The target is a DUF6883 domain-containing protein from Cytophagales.

Target sequence: MRLPPPYLITESKLTGYLLKFRDQDDKSNYLGQAGYTLDNWELLLADLLRLVETNDAVLDKPSVYGQSYQVIGELTGPTGRKLSVKTIWMLDIDEEKTKFITLYPNK

Starting minibinder sequence: SKKEYLEALDIFEKAIKEGKLSQEVIDLLFITFALILFAGKFKDAEDFINKMKKTVEENKDKLTESQKEELEEVIKLFEEELKENQ

Backbone model:
């Protein structure tokens, strides 16, 4: 099943969370392995939008707030290095919007 | 229901008190807050933020300076997202 557009990924999710260096939750080092940085954050945005549009989703878990889905795919960063990621999205049925939540390495 | 996000807050507080704050706990906070916002439960989102702030303040002696800064940044991000979605 493909998650329907529009796809919403906030700038703060990318620049304040995924690409921000942190001691406890340092996704920035992982994404940096493929060349994603704060300076080129728009590349990560574009690649995540491509990923959700071109890969099938499976139900992640039920929630009383709505439905979360996982979309597994590959990011090819500016260095050419490929990362296999599991991305988590929320489908808001009432507003018909698909919103990005987070990503993990897909091991 | 309010019980679901209260469980996330309990996990967060326990992790701080036991010195076990981790990436999994931070991710849980992000997932939980996003779910509340997507449900349009803006009062619950505000309550979630306020309870995070209270937990950090009450347990600041169990947090490193780096951990306090990280949690304050997460709280600020949640406040900005709440403002943008109202």
């Amino acid at each position: 099943m493909r998650l329907p557009p529009p796809y919403l990924i906030t700038e703060s999710k990318l620049t304040g969370y995924l690409l921000k260096f942190r001691d406890q939750d340092d996704k920035s080092n992982y994404l940096g392995q493929a060349g994603y940085t704060l300076d080129n954050w728009e590349l990560l945005l574009a690649d995540l939008l491509r990923l959700v549009e071109t890969n099938d989703a499976v139900l992640d878990k039920p929630s009383v707030y709505g439905q979360s889905y996982q979309v597994i795919g590959e990011l090819t960063g500016p260095t050419g290095r490929k990362l296999s990621v599991k991305t988590i999205w929320m489908l808001d049925i009432d507003e018909e919007k698909t919103k990005f939540i987070t990503l993990y390495p897909n091991k | 229901s309010k019980k679901e996000y209260l469980e996330a807050l309990d996990i967060f507080e326990k992790a701080i008190k036991e010195g076990k704050l981790s990436q999994e706990v931070i991710d849980l906070l992000f997932i939980t807050f996003a779910l509340i916002l997507f449900a349009g439960k803006f009062k619950d989102a505000e309550d979630f933020i306020n309870k995070m702030k209270k937990t950090v303040e009450e347990n600041k002696d169990k947090l490193t300076e780096s951990q306090k800064e990280e949690l304050e940044e997460v709280i600020k991000l949640f406040e900005e997202e709440l403002k943008e979605n109202q």

All structures and binding effects described here are predicted by computation rather than measured in a laboratory.

## Variant 1: F38E

F38E, in binder helix 2, is predicted to bind worse than the starting design. The phenylalanine rests against target M90 and K99, whereas the glutamate variant cannot be placed reliably on the target. Although glutamate could in principle pair with the lysine, the site probably prefers a large nonpolar surface.

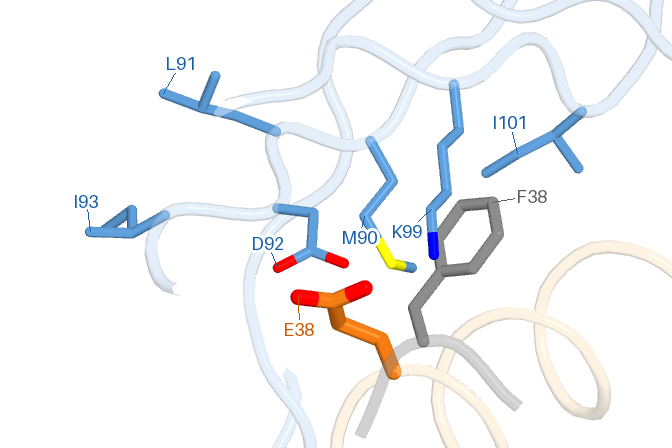
F38E is shown with target M90, K99 and I101, with the old side chain in gray, the new one in orange and target residues in blue. Each close-up shows one of several predicted models, with close polar atoms joined by dashes; some don't hold up in repeat predictions, and the text doesn't count them.

## Variant 2: A39E

With A39E, also in helix 2, predicted affinity decreases. The alanine lies against target Y65, and no dependable binding geometry emerges after the mutation. A longer, charged side chain may be hard to accommodate against the tyrosine ring. The starting design remains the current lead.

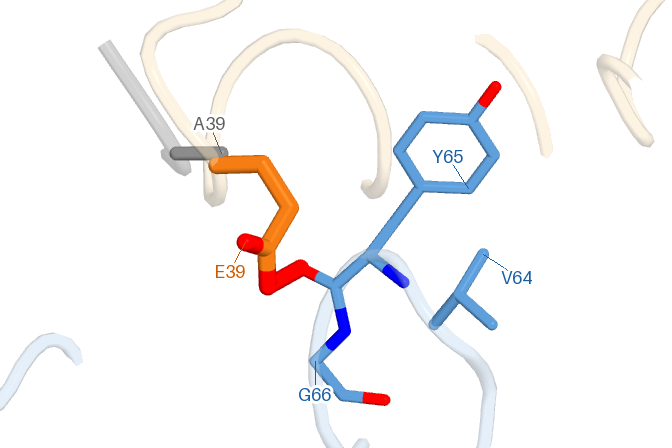
A39E is shown beside target V64, Y65 and G66.

## Variant 3: L35M

L35M leaves predicted affinity about the same and is not kept. This helix 2 leucine touches target S63, Y65 and M90, and methionine retains Y65 and M90, suggesting that either hydrophobic side chain can cover the patch. Elsewhere, binder I31 reaches target T102, while binder E81 loses its salt bridge to target K13.

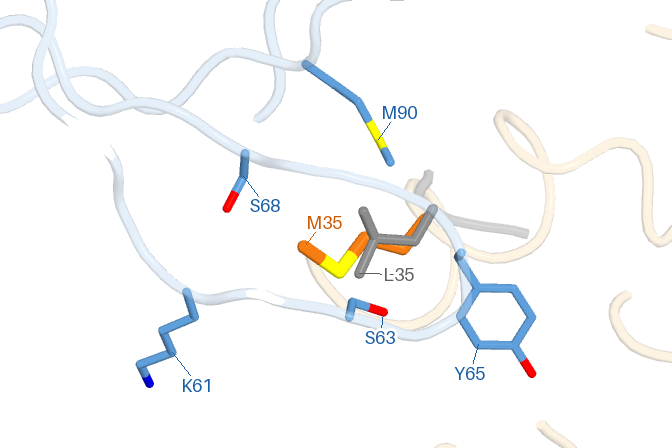
L35M is shown with target S63, Y65 and M90.

## Variant 4: Q23S

The Q23S variant is predicted to bind about as well as the starting design, which stays the current lead. The helix 2 glutamine leans on target D25, while serine makes no lasting contact, so that interaction seems to contribute little. Binder I31 again gains target T102, and binder E81 parts from target K13.

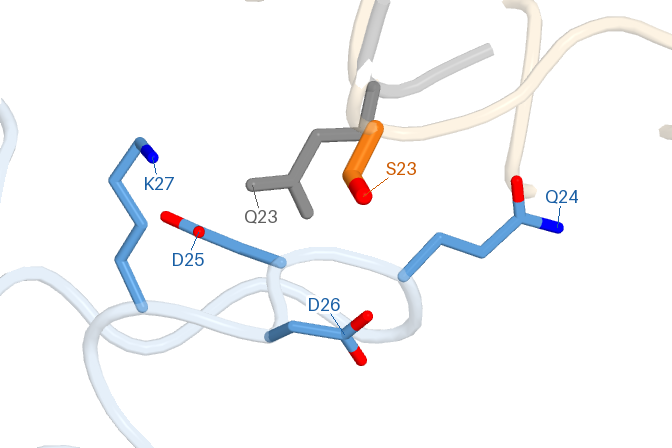
Q23S is shown near target Q24, D25, D26 and K27.

## Variant 5: A34R

A34R is expected to give a weaker binder and is set aside. The helix 2 alanine sits against I101 on a target strand, but the arginine variant yields no trustworthy model of the complex. A bulky, charged group plausibly fits poorly where a methyl group meets a hydrophobic surface.

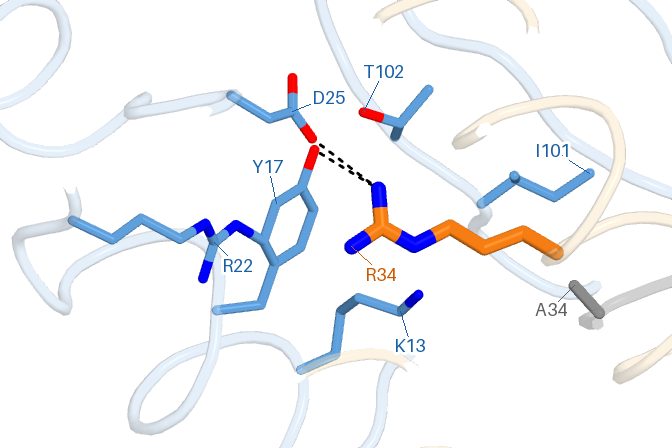
A34R is shown with target K13, Y17, I101 and T102.

## Variant 6: S66D and N85K

Together, S66D and N85K bring a large predicted gain, and this variant becomes the current lead. The mutations lie at opposite ends of helix 4. Binder S66 hydrogen bonds to target D23; the aspartate bonds to that residue's backbone and also contacts target R22, whose positive charge may offset the closeness of the acidic side chains. Binder N85 has no steady partner, whereas lysine forms salt bridges with target D92 and E95.

Binder Q23 also gains backbone hydrogen bonding with target D25 and binder L77 meets target S12, while binder Q67 leaves target Q24. Better charge matching is a likely explanation, but neither mutation can be credited alone.

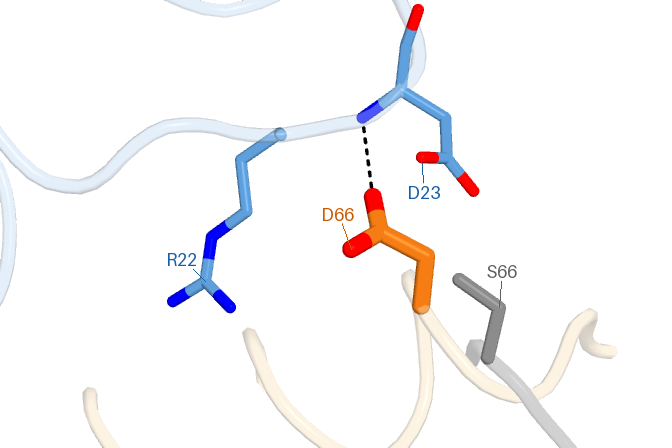
S66D is shown with target R22 and D23.

## Variant 7: E4K, F38Y, A39N and D61S

The combination of E4K, F38Y, A39N and D61S is predicted to bind more weakly and is not carried forward. In helix 1, binder E4 hydrogen bonds to target S63 and the V64 backbone, while lysine merely touches V64. Binder Y38 keeps the phenylalanine's contacts with target M90, D92 and K99, and binder N39 adds a hydrogen bond to the target Y65 backbone. Binder position 61, in helix 3, stays out of steady contact.

Elsewhere, binder E69 pairs with target K20 and binder E70 meets target Y17, but binder Q23 loses a hydrogen bond to the target D25 backbone. The lost hydrogen bonds may explain the result, though no mutation is isolated here.

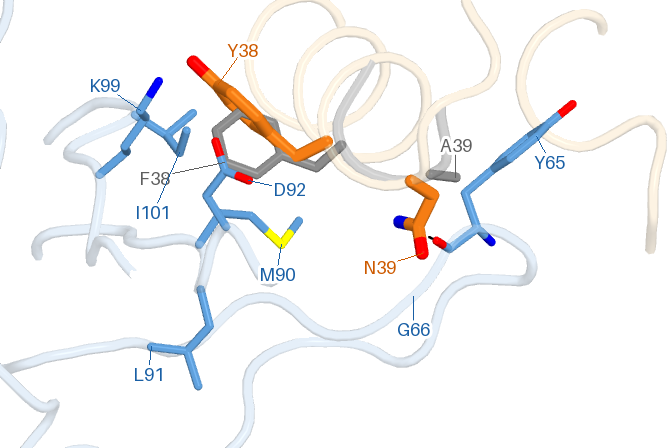
F38Y and A39N are shown with target Y65, M90, D92 and K99.

## Variant 8: E70Q

Predicted affinity increases with E70Q, which joins the current lead. Both side chains lie against target R22 from helix 4. After the mutation, binder D66 forms a salt bridge with that arginine, binder D27 hydrogen bonds to target Y17, and binder I31 contacts target T102. Binder V74, L77 and E81 lose interactions with target Y17, S12 and K13, respectively. Removing a negative charge may ease competition among the binder's acidic residues around the arginine.

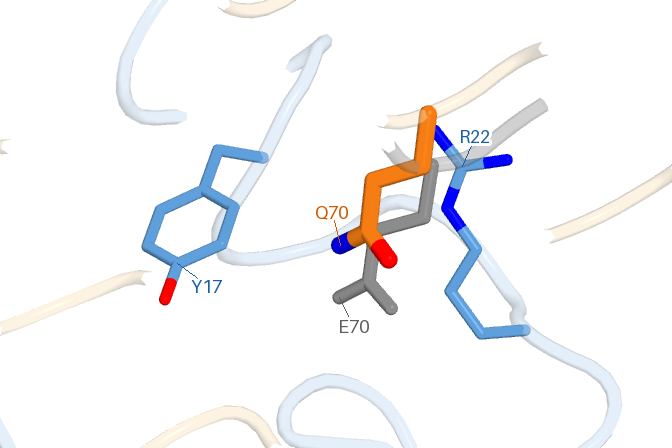
E70Q is shown with target Y17 and R22.

## Variant 9: L77M

The L77M variant is predicted to bind more tightly and becomes the current lead. Leucine and methionine at this helix 4 position both only graze target S12 and K13. Methionine's flexibility might allow a better fit, but the contacts do not explain the gain.

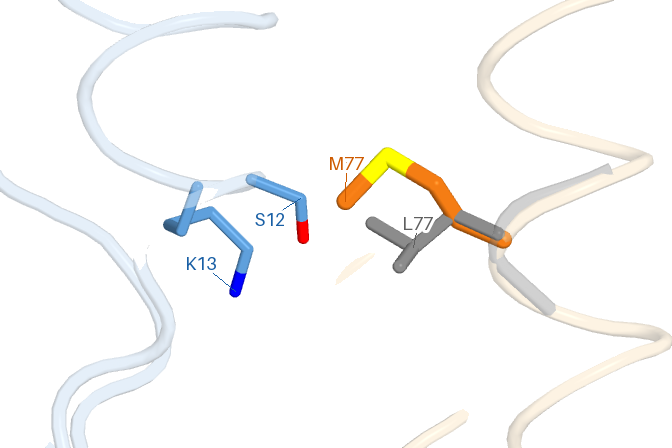
L77M is shown near target S12 and K13.

## Variant 10: E4K

On its own, E4K gives a predicted loss and is rejected. The glutamate nestles against target S63 and V64, hydrogen bonding to the serine and to the valine backbone; lysine only brushes target V64 and Y65. This target loop appears to favor a hydrogen bond acceptor, which the lysine side chain cannot supply. The same effect probably contributes to variant 7.

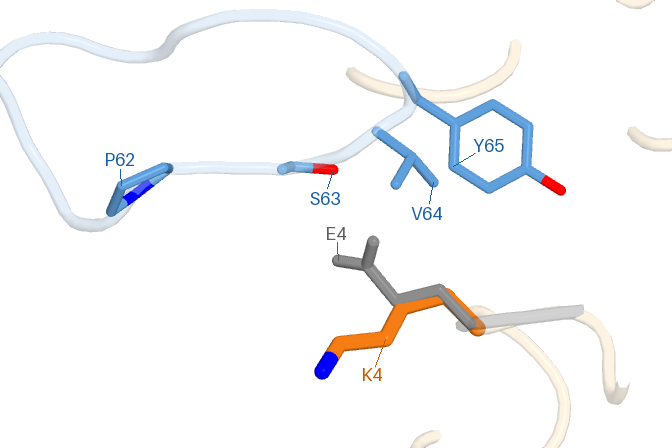
E4K is shown with target P62, S63, V64 and Y65.

## Variant 11: K3M, Y5M, Q23S and E73W

A variant carrying K3M, Y5M, Q23S and E73W is expected to be a stronger binder, and all four mutations enter the current lead. In helix 4, E73W trades salt bridges to target K20 and R22 for contact with target S12, G16 and Y17. In helix 1, binder M3 loses the lysine's faint contact with target Y65, binder M5 stays against that ring, and binder E4 now reaches it. Binder S23 gives up target D25 but still touches target K27 and hydrogen bonds through its backbone to target Y17.

The tryptophan is a plausible contributor, since a glycine leaves room for a broad ring on a helix surface, but its effect is not separated from the others.

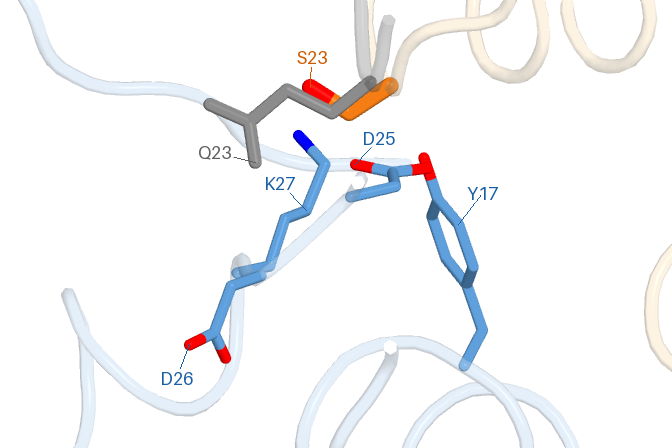
Q23S is shown with target Y17, D25, D26 and K27.

## Variant 12: F38Y

F38Y alone is neutral for predicted affinity and is not adopted. Both rings cover target M90, L91, D92 and K99, although binder A34 loses touch with target M90. The site seems to favor an aromatic ring while being indifferent to the added hydroxyl, making this mutation an unlikely cause of the loss in variant 7.

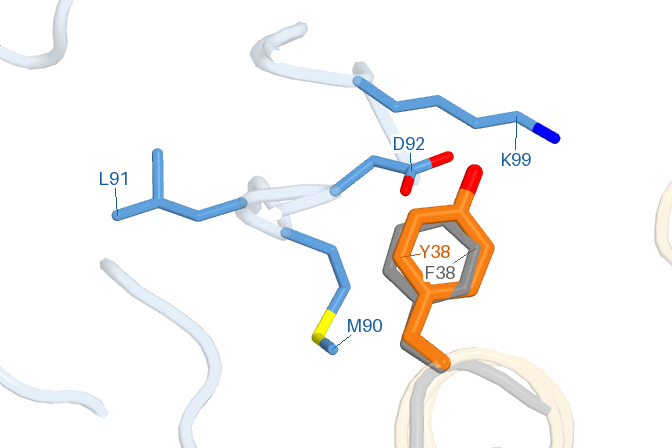
F38Y is shown with target M90, L91, D92 and K99.

## Variant 13: S23P, F38S, D66N and E69G

With S23P, F38S, D66N and E69G, the design is predicted to bind worse, so the current lead stands. Binder P23 preserves the serine's contacts and adds target D25. Binder S38 keeps target M90 but loses L91, D92 and K99, and binder A34 separates from target M90. In helix 4, D66N and E69G remove salt bridges to target R22, though the asparagine still bonds to the target D23 backbone. The missing ring and the lost charge pairing could both contribute.

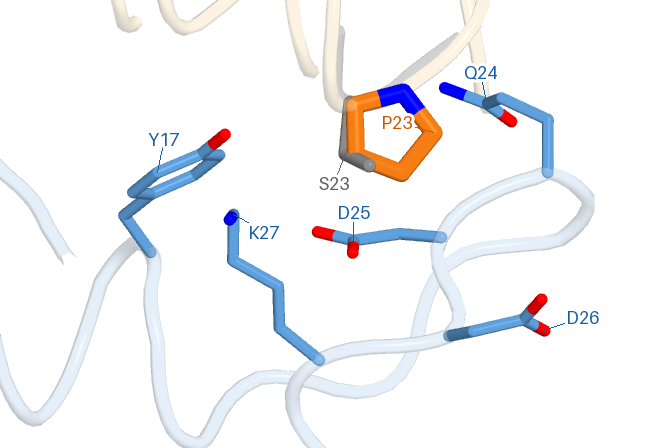
S23P is shown with target Y17, D25 and K27.

## Variant 14: D27R and K85R

Pairing D27R with K85R decreases predicted affinity, and neither is kept. In helix 2, binder D27 hydrogen bonds to target Y17 and T102 and forms a salt bridge with target K27. Arginine loses these and instead lies against target Y104. Binder S23 also loses target Y17 and K27, and binder I31 loses target T102, while the backbone of binder L21 gains a hydrogen bond to target Q24.

Binder R85 keeps the salt bridge to target D92 and adds another to D94. The charge reversal beside target K27 is therefore the likelier cause, although it is not tested alone.

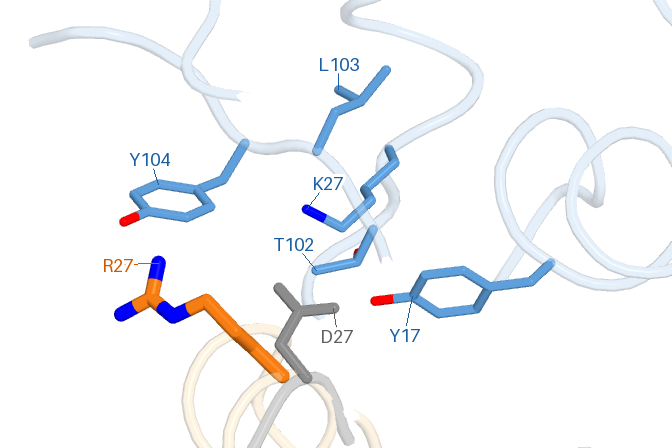
D27R is shown with target Y17, K27, T102 and Y104.

## Variant 15: E69L

Predicted binding is essentially unchanged by E69L, which is not retained. The helix 4 glutamate forms a salt bridge with target R22, while leucine finds no consistent partner. That bridge may be dispensable because binder D66 already pairs with the same arginine.

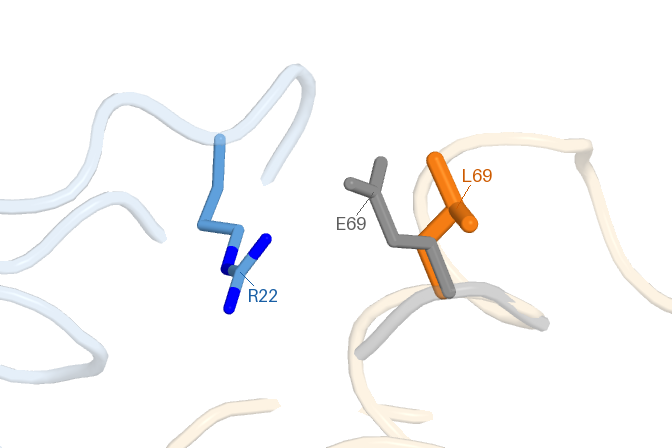
E69L is shown near target R22.

## Variant 16: I36V

The I36V variant is expected to bind much like the current lead and does not replace it. Isoleucine and valine both reach target Y65 from helix 2, suggesting that the smaller branched side chain supplies enough nonpolar surface.

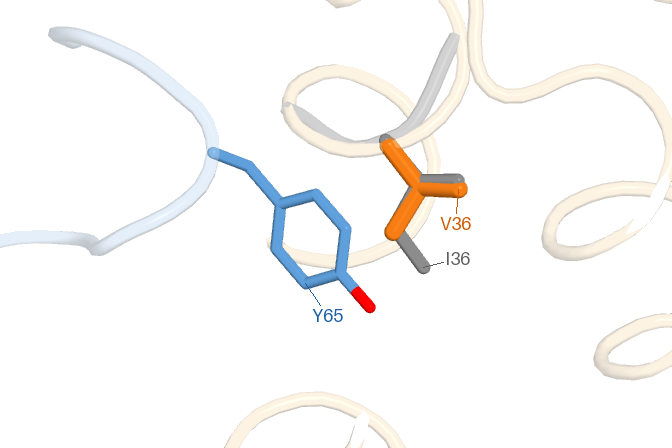
I36V is shown beside target Y65.

## The final design and what the predictions favor

The best design overall is variant 11, which is predicted to bind far better than the start and has a confidently modelled interface. It carries K3M, Y5M, Q23S, S66D, E70Q, E73W, L77M and N85K.

Final sequence: SKMEMLEALDIFEKAIKEGKLSSEVIDLLFITFALILFAGKFKDAEDFINKMKKTVEENKDKLTEDQKEQLEWVIKMFEEELKEKQ

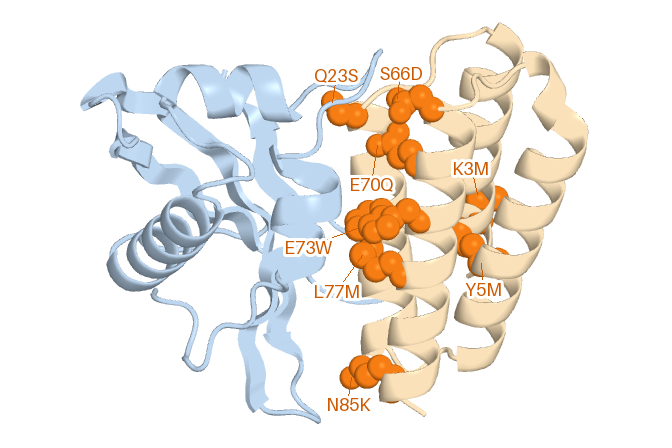
The whole final complex is shown with the target in pale blue, the binder in pale orange and side chains that differ from the start as orange spheres.

The predictions favor a nonpolar face on binder helix 2. Binder F30 covers target K13 and Y17, while binder I31, A34, L35 and F38 meet the target strands around I88, M90, K99 and T102. An aromatic ring suits binder position 38, alanine suits 34 and 39, and 35 and 36 tolerate conservative hydrophobic replacements. Binder M5, I36 and A39 gather around target Y65.

Around this core, the predictions favor matched polar groups: an acceptor at binder position 4 for target S63 and V64, an acid at binder 27 for target Y17, K27 and T102, an acid at binder 66 for target R22, and a base at binder 85 for target D92. Support for binder positions 27, 66 and 85, as for tryptophan at 73, comes only from combined mutations. Neutral glutamine at binder 70 and methionine at 77 each bring a predicted gain alone.

The changes to avoid in the binder, according to the predictions, are arginine at 34, glutamate at 38 or 39, lysine at 4 and probably arginine at 27. These put charge into the nonpolar core or replace an acidic hydrogen bond partner with a base.